# Side-chain replacements in a nanobody against a DUF7674 protein

A leucine near the target's C terminus marks this site: in the starting model, the nanobody's framework and CDR loops gather around it. The target is a DUF7674 domain-containing protein from unclassified Bacteroidota, and the sequence shown may be one domain of it. All structures here are computer models, and all effects on binding are predicted from them rather than measured.

Target sequence: METRIHKALYQWFPDAFSDDKKSVIESDYITLRRLAKYEIKLINGNCENKTEPFKIINLLYSEGSLYEKNTIENEFLKVIASEEKSMTLQEHLNLMPEALRSIYLKVILQN

Starting nanobody: QVQLQESGGGLVQPGGSLRLSCAASGTDEVPALLGWYRQAPGKERELVASIVADGLAYYAESVEGRFTISRDNVKNTLYLQMNSLKPEDTAMYYCRDRFENSWGQGTQVTVSS

Computed backbone of the complex, before any changes:
């Protein structure tokens, strides 16, 4: 069955998933990890839309169930945090909606 | 290279206050992300609070409203102001420089009547 996360991410970021087979619905785990990798590419390419994945993730998180919040933390934020460095931290925080920033810091520090 | 040294721990009564300090040395750069952690006997070490170089802070739910993290980037010193202390705050407190993955040796906080 298609989840709230899967539906939103495919609707808002079709380019992140353009190579998918149409009949396969991937898990929230895989879908979020793929969006995280897409966001890293947007950041590295300094793309105009690099803030958009954070905005949509923040909306999903803020109204999310415990499952959705934990999955976003573990599969989206943790992937981005794994590439975080001291010189890029402030730039990346500035790309995030304010409510997401403290959650991101928690994710970085728990690893 | 980076060396961290905590101070300011001690014995206080419930409802009391303490201010912990963590002095960083061995680097010219301002640490991007500093944190306070604590470990009570028989428990896992847990994050208490963290602060970015520009002052954005995170607090664990158990200490929010009672503890305040701050930093002085000129002195390269991290602080934790602990108010309204409870017996469950008793632990060894450690500071950490996240990106150097450096830890201090810890300072003991004991809250007891």

Numbering is sequential along each chain and follows no antibody scheme. The leucine is target Leu109, which forms a mostly helical, nonpolar patch with Leu89, Leu93, Leu105 and Ile108, bordered by polar and charged residues. Every replacement is in the nanobody, and each variant is compared with its parent, the best design up to that point.

## 1. A53S

A53S, in CDR2, is predicted to be roughly neutral. Neither alanine nor serine keeps steady contact with the target, so the added hydroxyl probably has little to act on. Ala53 stays.

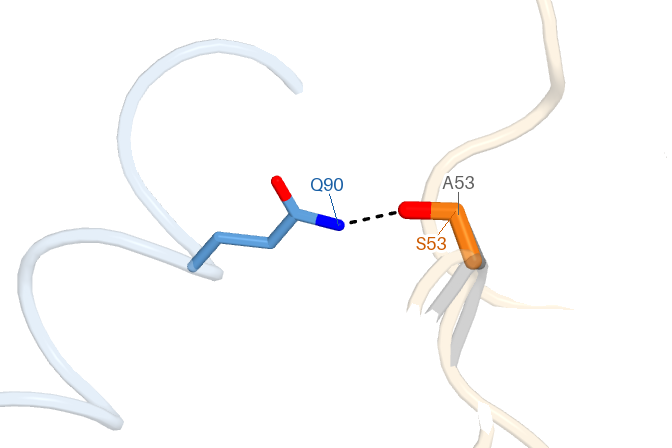
A53S near target Gln90, with the old side chain gray, the new one orange and target residues blue. Only one of the repeated predictions is pictured each time, with dashes for its possible hydrogen bonds; the discussion ignores those that don't recur across predictions.

## 2. A32F

The CDR1 replacement A32F is predicted to be strongly deleterious. Ala32 rests against target Ser86, whereas the phenylalanine variant cannot be placed reliably. A space that suits a methyl group may be too tight for a ring. Alanine is kept.

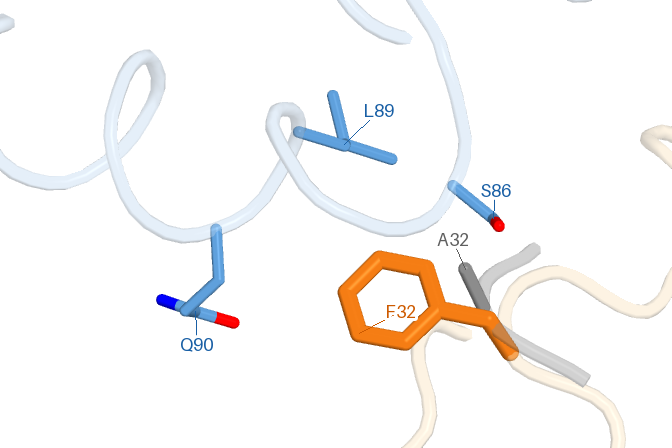
A32F beside target Ser86, Leu89 and Gln90.

## 3. V52Y

For V52Y in CDR2, the prediction is about neutral. Val52 lies against target Leu89, Leu93 and Leu105. Tyrosine keeps these contacts and hydrogen-bonds to target Gln90, including its backbone, while nanobody Asp54 loses its own bond to Gln90. Trading one polar partner for another may explain why nothing is gained. Valine remains.

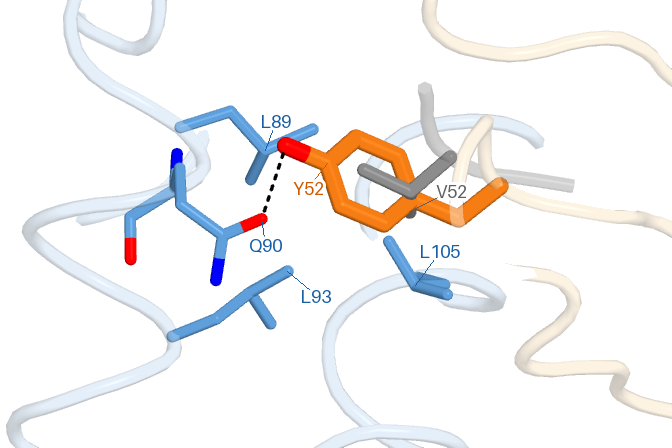
V52Y among target Leu89, Gln90, Leu93 and Leu105.

## 4. L33F and F99K

Together, L33F in CDR1 and F99K in CDR3 are predicted to be strongly deleterious. In the parent, Leu33 meets target Leu105, Ile108 and Leu109, and Phe99 covers target Glu84, Lys85, Ser86 and Leu89. The variant has no dependable binding geometry. Swapping a broad ring for a flexible, charged chain could be costly, but this pair cannot separate the two effects. Both are dropped.

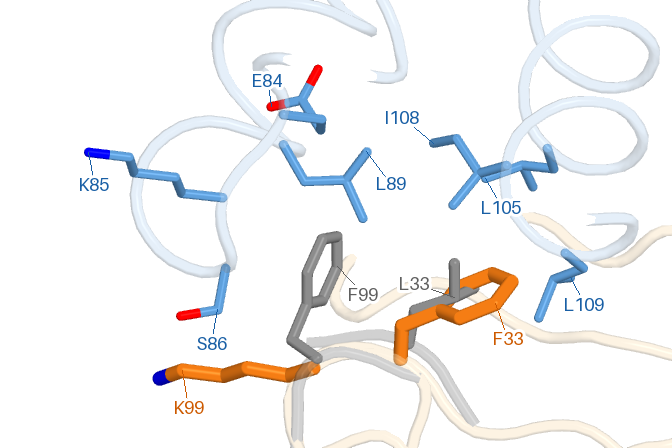
L33F and F99K overlaid on the parent's pose, with target residues including Glu84, Leu89, Leu105 and Leu109.

## 5. Y58F

Y58F, in CDR2, comes out close to neutral in the prediction. Either ring leans on target Lys106, which suggests that the hydroxyl contributes little. The parent is unchanged.

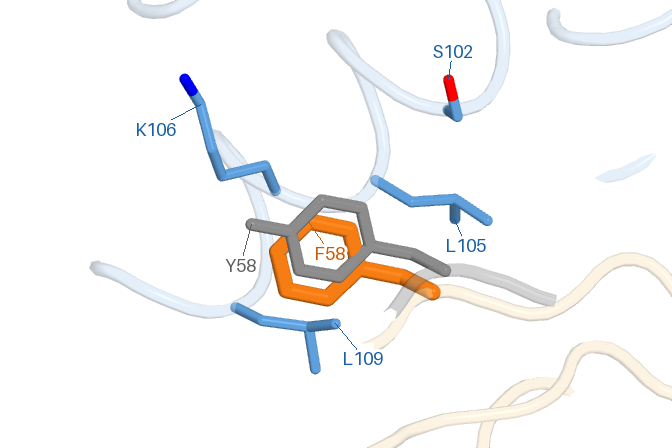
Y58F with target Ser102, Leu105, Lys106 and Leu109.

## 6. R98Y

In CDR3, R98Y is predicted to be beneficial. Arg98 hydrogen-bonds to the backbone of target Ile108 and touches Ile108 and Leu109. Tyrosine keeps the bond and the Ile108 contact, though not the one with Leu109, and nanobody Tyr58 now reaches target Leu105. An uncharged, stiffer side chain may make the same bond at a lower cost beside a nonpolar surface. This variant becomes the parent.

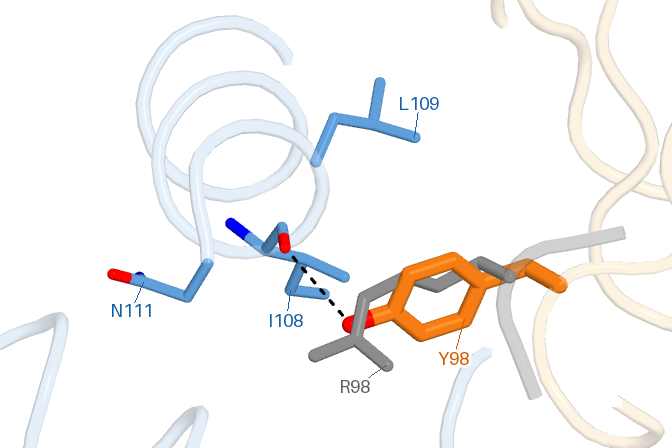
R98Y next to target Ile108, Leu109 and Asn111.

## 7. V52T

V52T is predicted to be essentially neutral. Threonine resembles valine in shape but is more polar, and it holds target Leu105 while giving up Leu89 and Leu93. Nanobody Asp54 also loses its hydrogen bond to target Gln90. These interactions therefore look dispensable, but Val52 stays for now.

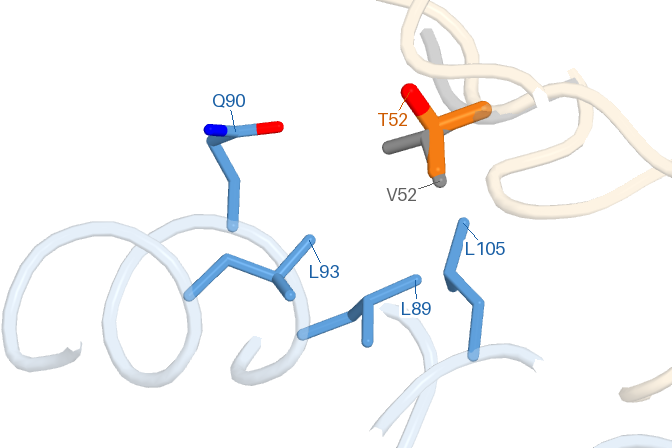
V52T facing target Leu89, Gln90, Leu93 and Leu105.

## 8. S50E

A strongly deleterious effect is predicted for S50E in CDR2. Serine and glutamate both touch target Leu109, but in the variant nanobody Leu33 no longer does. The larger side chain probably crowds this spot, and a leucine offers nothing to offset the cost of taking a carboxylate out of water. Serine is retained.

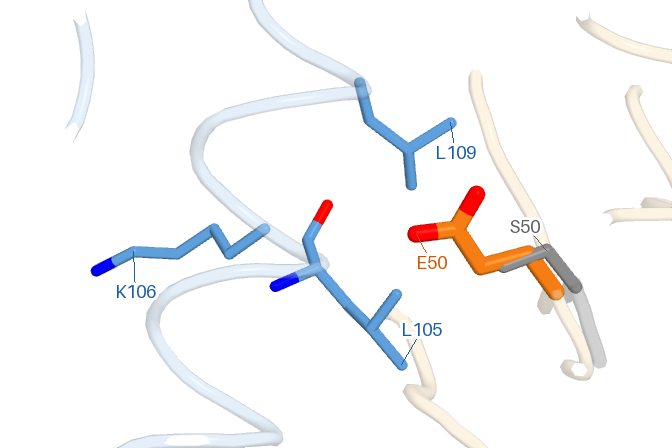
S50E near target Leu105, Lys106 and Leu109.

## 9. V52W

V52W is predicted to be strongly deleterious. Valine's contacts with target Leu89, Leu93 and Leu105 give way to an uncertain placement. Since tyrosine is tolerated here, the likely problem is the width of tryptophan's fused rings rather than aromatic character. The replacement is discarded.

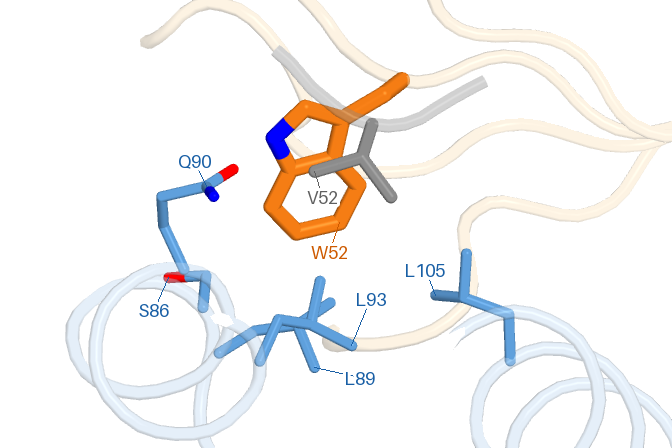
V52W with target Ser86, Leu89, Gln90, Leu93 and Leu105.

## 10. L33F and L56F

Pairing L33F with L56F in CDR2 is predicted to be about neutral. Phe33 adds target Leu89 and Ile108 to the parent's contacts with Leu105 and Leu109. Phe56 keeps target Arg101 and Leu105 but exchanges Leu93 for Ser102, and nanobody Tyr58 leaves Leu105. Neither replacement is adopted. That Phe33 can fit points to F99K as the likelier problem in variant 4, although the backgrounds differ.

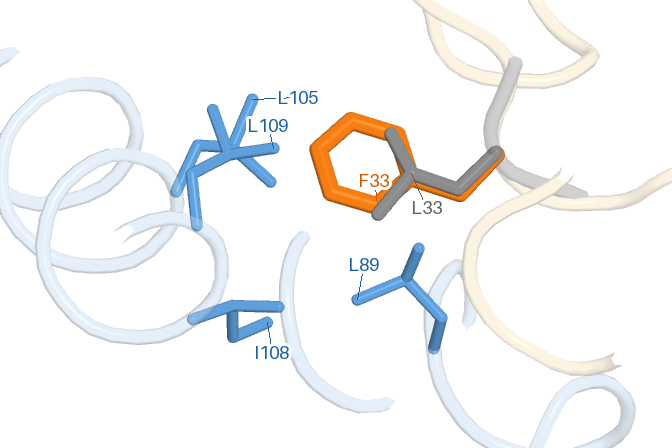
L33F against target Leu89, Leu105, Ile108 and Leu109.

## 11. L56A

The predicted effect of L56A is near neutral. Leu56 reaches target Leu93, Arg101 and Leu105, while alanine has no lasting contact. Nanobody Ser50 and Val52 also lose some packing, but framework Tyr37 gains contact with target Leu109 and a hydrogen bond to its backbone. This rearrangement may make up for the losses. Leucine is kept.

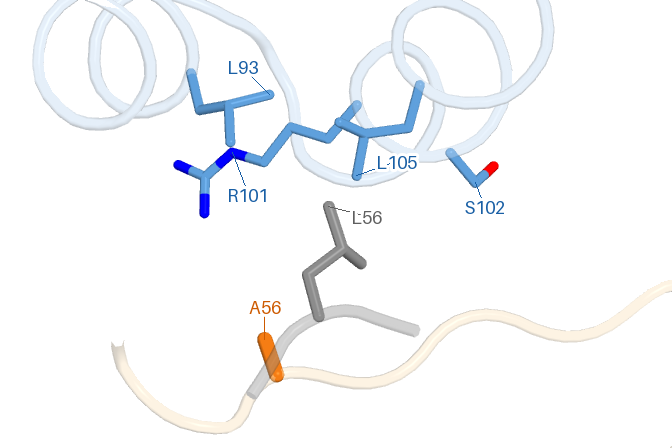
L56A near target Leu93, Arg101, Ser102 and Leu105.

## 12. L33W and F99V

L33W combined with F99V is predicted to be strongly deleterious. No reliable arrangement replaces that of the parent, with Leu33 on target Leu105 and Leu109 and Phe99 on target Glu84, Lys85, Ser86 and Leu89. Tryptophan may be too large, valine too short, or both. Neither is carried forward.

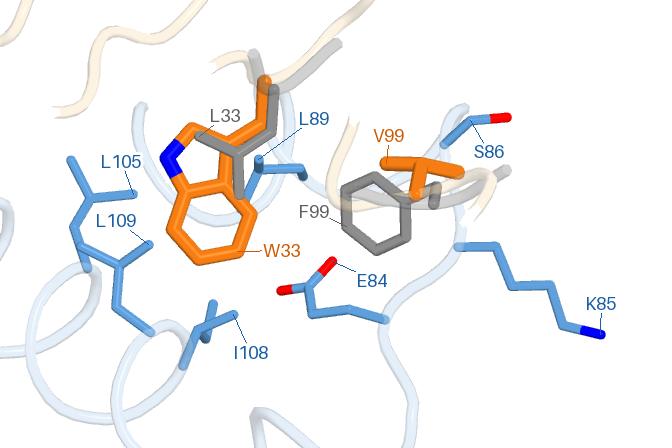
L33W and F99V with target residues including Glu84, Leu89, Leu105 and Leu109.

## 13. A57L

A57L, in CDR2, is predicted to be deleterious. Ala57 only grazes target Leu105, and leucine finds no steady partner. Nanobody Tyr58 loses Leu105, while Tyr37 gains a hydrogen bond to the backbone of target Leu109. These mixed changes do not clearly explain the result. Alanine stays.

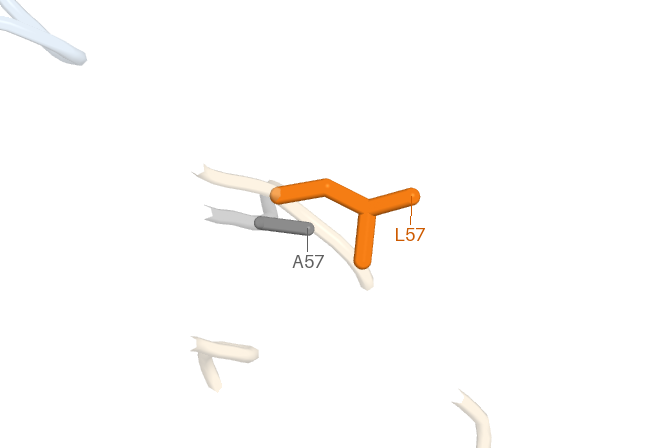
A57L, with no target residue close enough to draw.

## 14. A57L and Y58M

With Y58M alongside A57L, the prediction is roughly neutral. Leu57 again stays clear of the target. Met58 keeps tyrosine's contacts with target Leu105 and Lys106 and trades Leu109 for Ser102. Elsewhere, nanobody Tyr37 and Arg96 gain hydrogen bonds to the target backbone at Leu109 and Asn111, while Tyr98 loses its bond to Ile108. Because A57L alone is unfavorable in this parent, methionine appears to compensate. The pair is not adopted.

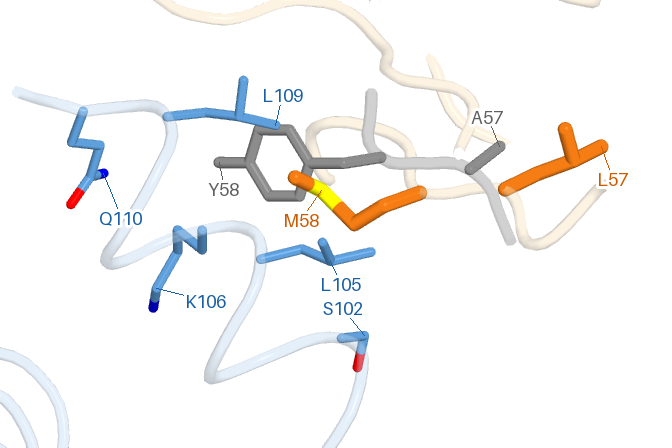
Y58M and A57L, with target Ser102, Leu105, Lys106 and Leu109.

## 15. V52T and D54G

V52T together with D54G, also in CDR2, is predicted to be beneficial. Thr52 again keeps only target Leu105, and Gly54 merely brushes target Gln90, to which aspartate is hydrogen-bonded in the parent. V52T alone is neutral, so the gain seems to require D54G, by itself or in partnership. The contacts do not explain it, though glycine might relax the loop or remove an awkward charge. Both replacements enter the parent.

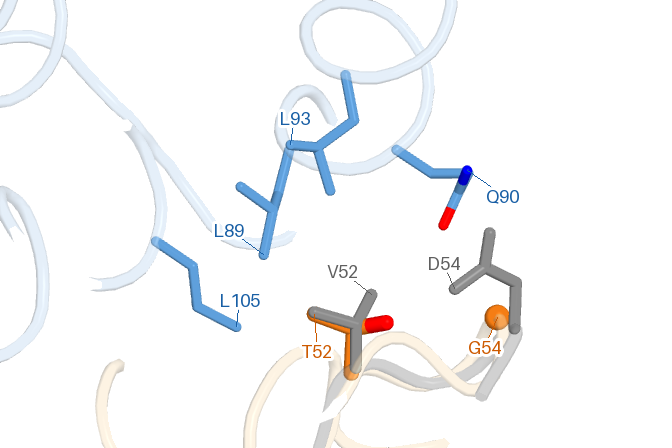
V52T and D54G beside target Leu89, Gln90, Leu93 and Leu105.

## 16. L56V

L56V is predicted to be deleterious. Like leucine, valine touches target Leu93, Arg101 and Leu105. Nanobody Tyr58 loses target Leu109, and nanobody Leu33 gains target Leu89. The contacts give no clear cause, and since alanine is tolerated in an earlier parent, smaller size alone is a poor explanation. Leu56 remains.

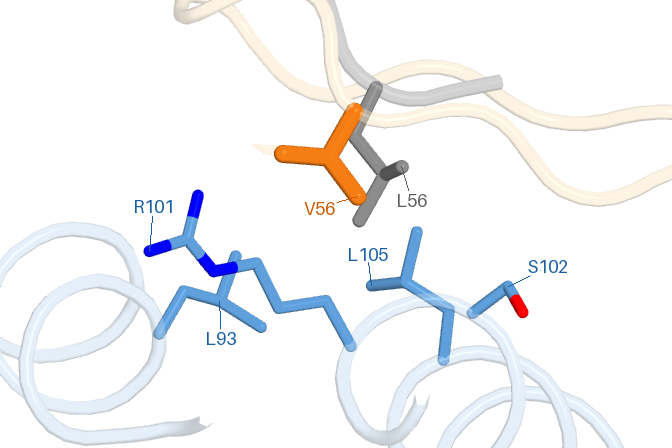
L56V with target Leu93, Arg101, Ser102 and Leu105.

## 17. Y58V

The prediction for Y58V is beneficial. Valine keeps target Leu105 and Lys106 and, as methionine does, exchanges Leu109 for Ser102. A nonaromatic, nonpolar side chain may sit more comfortably against this stretch of helix than a ring does. Val58 is carried forward.

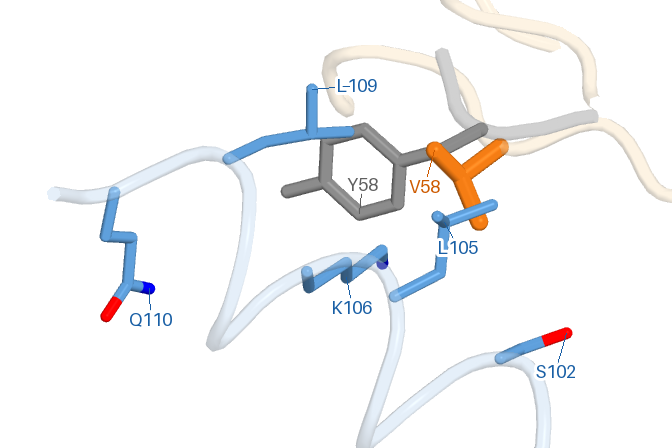
Y58V against target Ser102, Leu105, Lys106 and Leu109.

## 18. V30I and V58Y

V30I in CDR1, made with V58Y, is predicted to be deleterious. Position 30 has no steady target contact with either side chain, while the restored Tyr58 moves from target Ser102 back to Leu109. Undoing the previous gain probably accounts for the result, although V30I is not tested alone. Both valines stay.

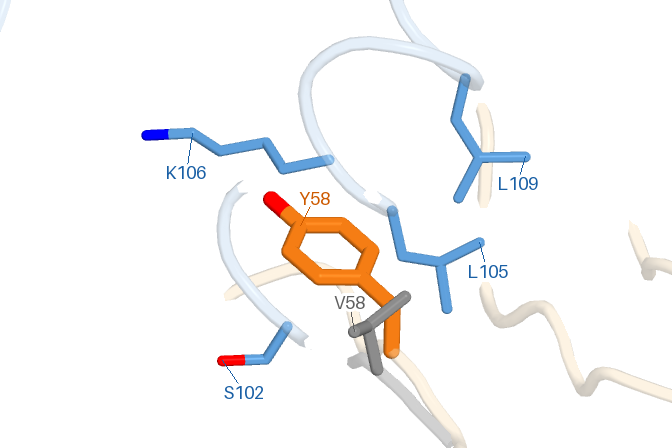
V58Y near target Ser102, Leu105, Lys106 and Leu109.

## 19. A57L

In the current parent, A57L is predicted to be deleterious. Alanine's faint contact with target Ser102 disappears, and leucine forms no lasting one of its own. The cost may lie in CDR2's own shape, since the interface offers little explanation. Ala57 is retained.

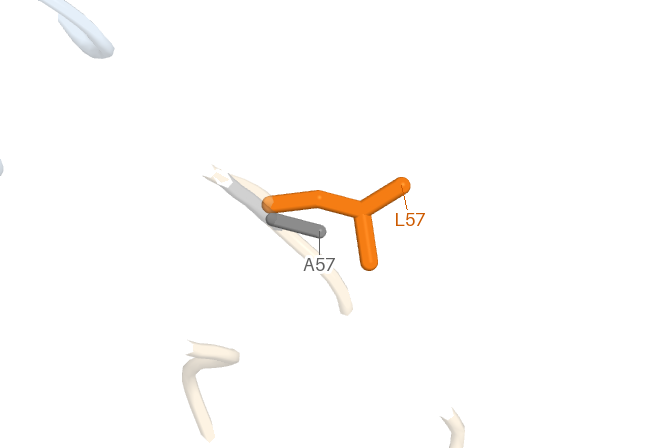
A57L, with no target residue near enough to be shown.

## The resulting design

The best design is variant 17, which carries V52T, D54G, Y58V and R98Y. It is predicted to be a large improvement on the starting nanobody, and its interface is modelled with confidence.

Final nanobody: QVQLQESGGGLVQPGGSLRLSCAASGTDEVPALLGWYRQAPGKERELVASITAGGLAVYAESVEGRFTISRDNVKNTLYLQMNSLKPEDTAMYYCRDYFENSWGQGTQVTVSS

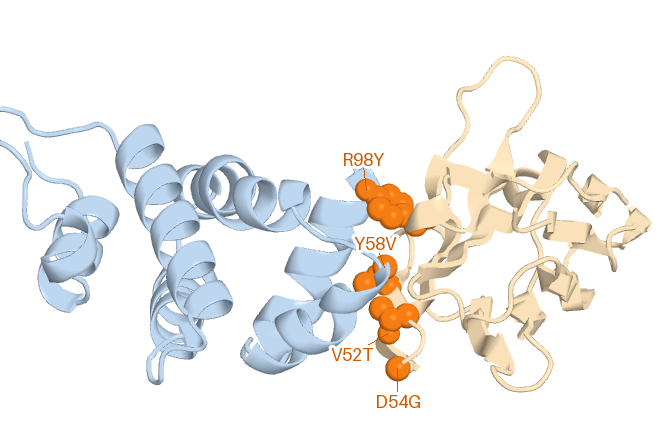
The final complex, with the target pale blue, the nanobody pale orange and side chains that differ from the start as orange spheres.

## What this target wants from a binder

The predictions favor modestly sized, uncharged side chains over target Leu105 and Leu109. Nanobody Leu33 spans both, framework Leu47 and the small Ser50 meet Leu109, and Thr52, Leu56 and Val58 meet Leu105. Valine is preferred to tyrosine at position 58, where it also touches target Ser102 and Lys106. Position 52 accepts valine, threonine or tyrosine, and threonine paired with Gly54 is favored over keeping an aspartate bonded to target Gln90.

Aromatic residues suit CDR3. Tyr98 combines nonpolar contact with a hydrogen bond to the backbone of target Ile108. Phe99 covers target Glu84, Lys85, Ser86 and Leu89 and looks worth keeping: both variants that replace it fare much worse in the predictions, though each also alters position 33.

The models favor keeping alanine at positions 32 and 57, and they disfavor phenylalanine at 32, glutamate at 50, tryptophan at 52, valine at 56 and leucine at 57. Across the series, predicted gains come with smaller or uncharged side chains at suitable positions, while added bulk and extra contacts are no guarantee of improvement.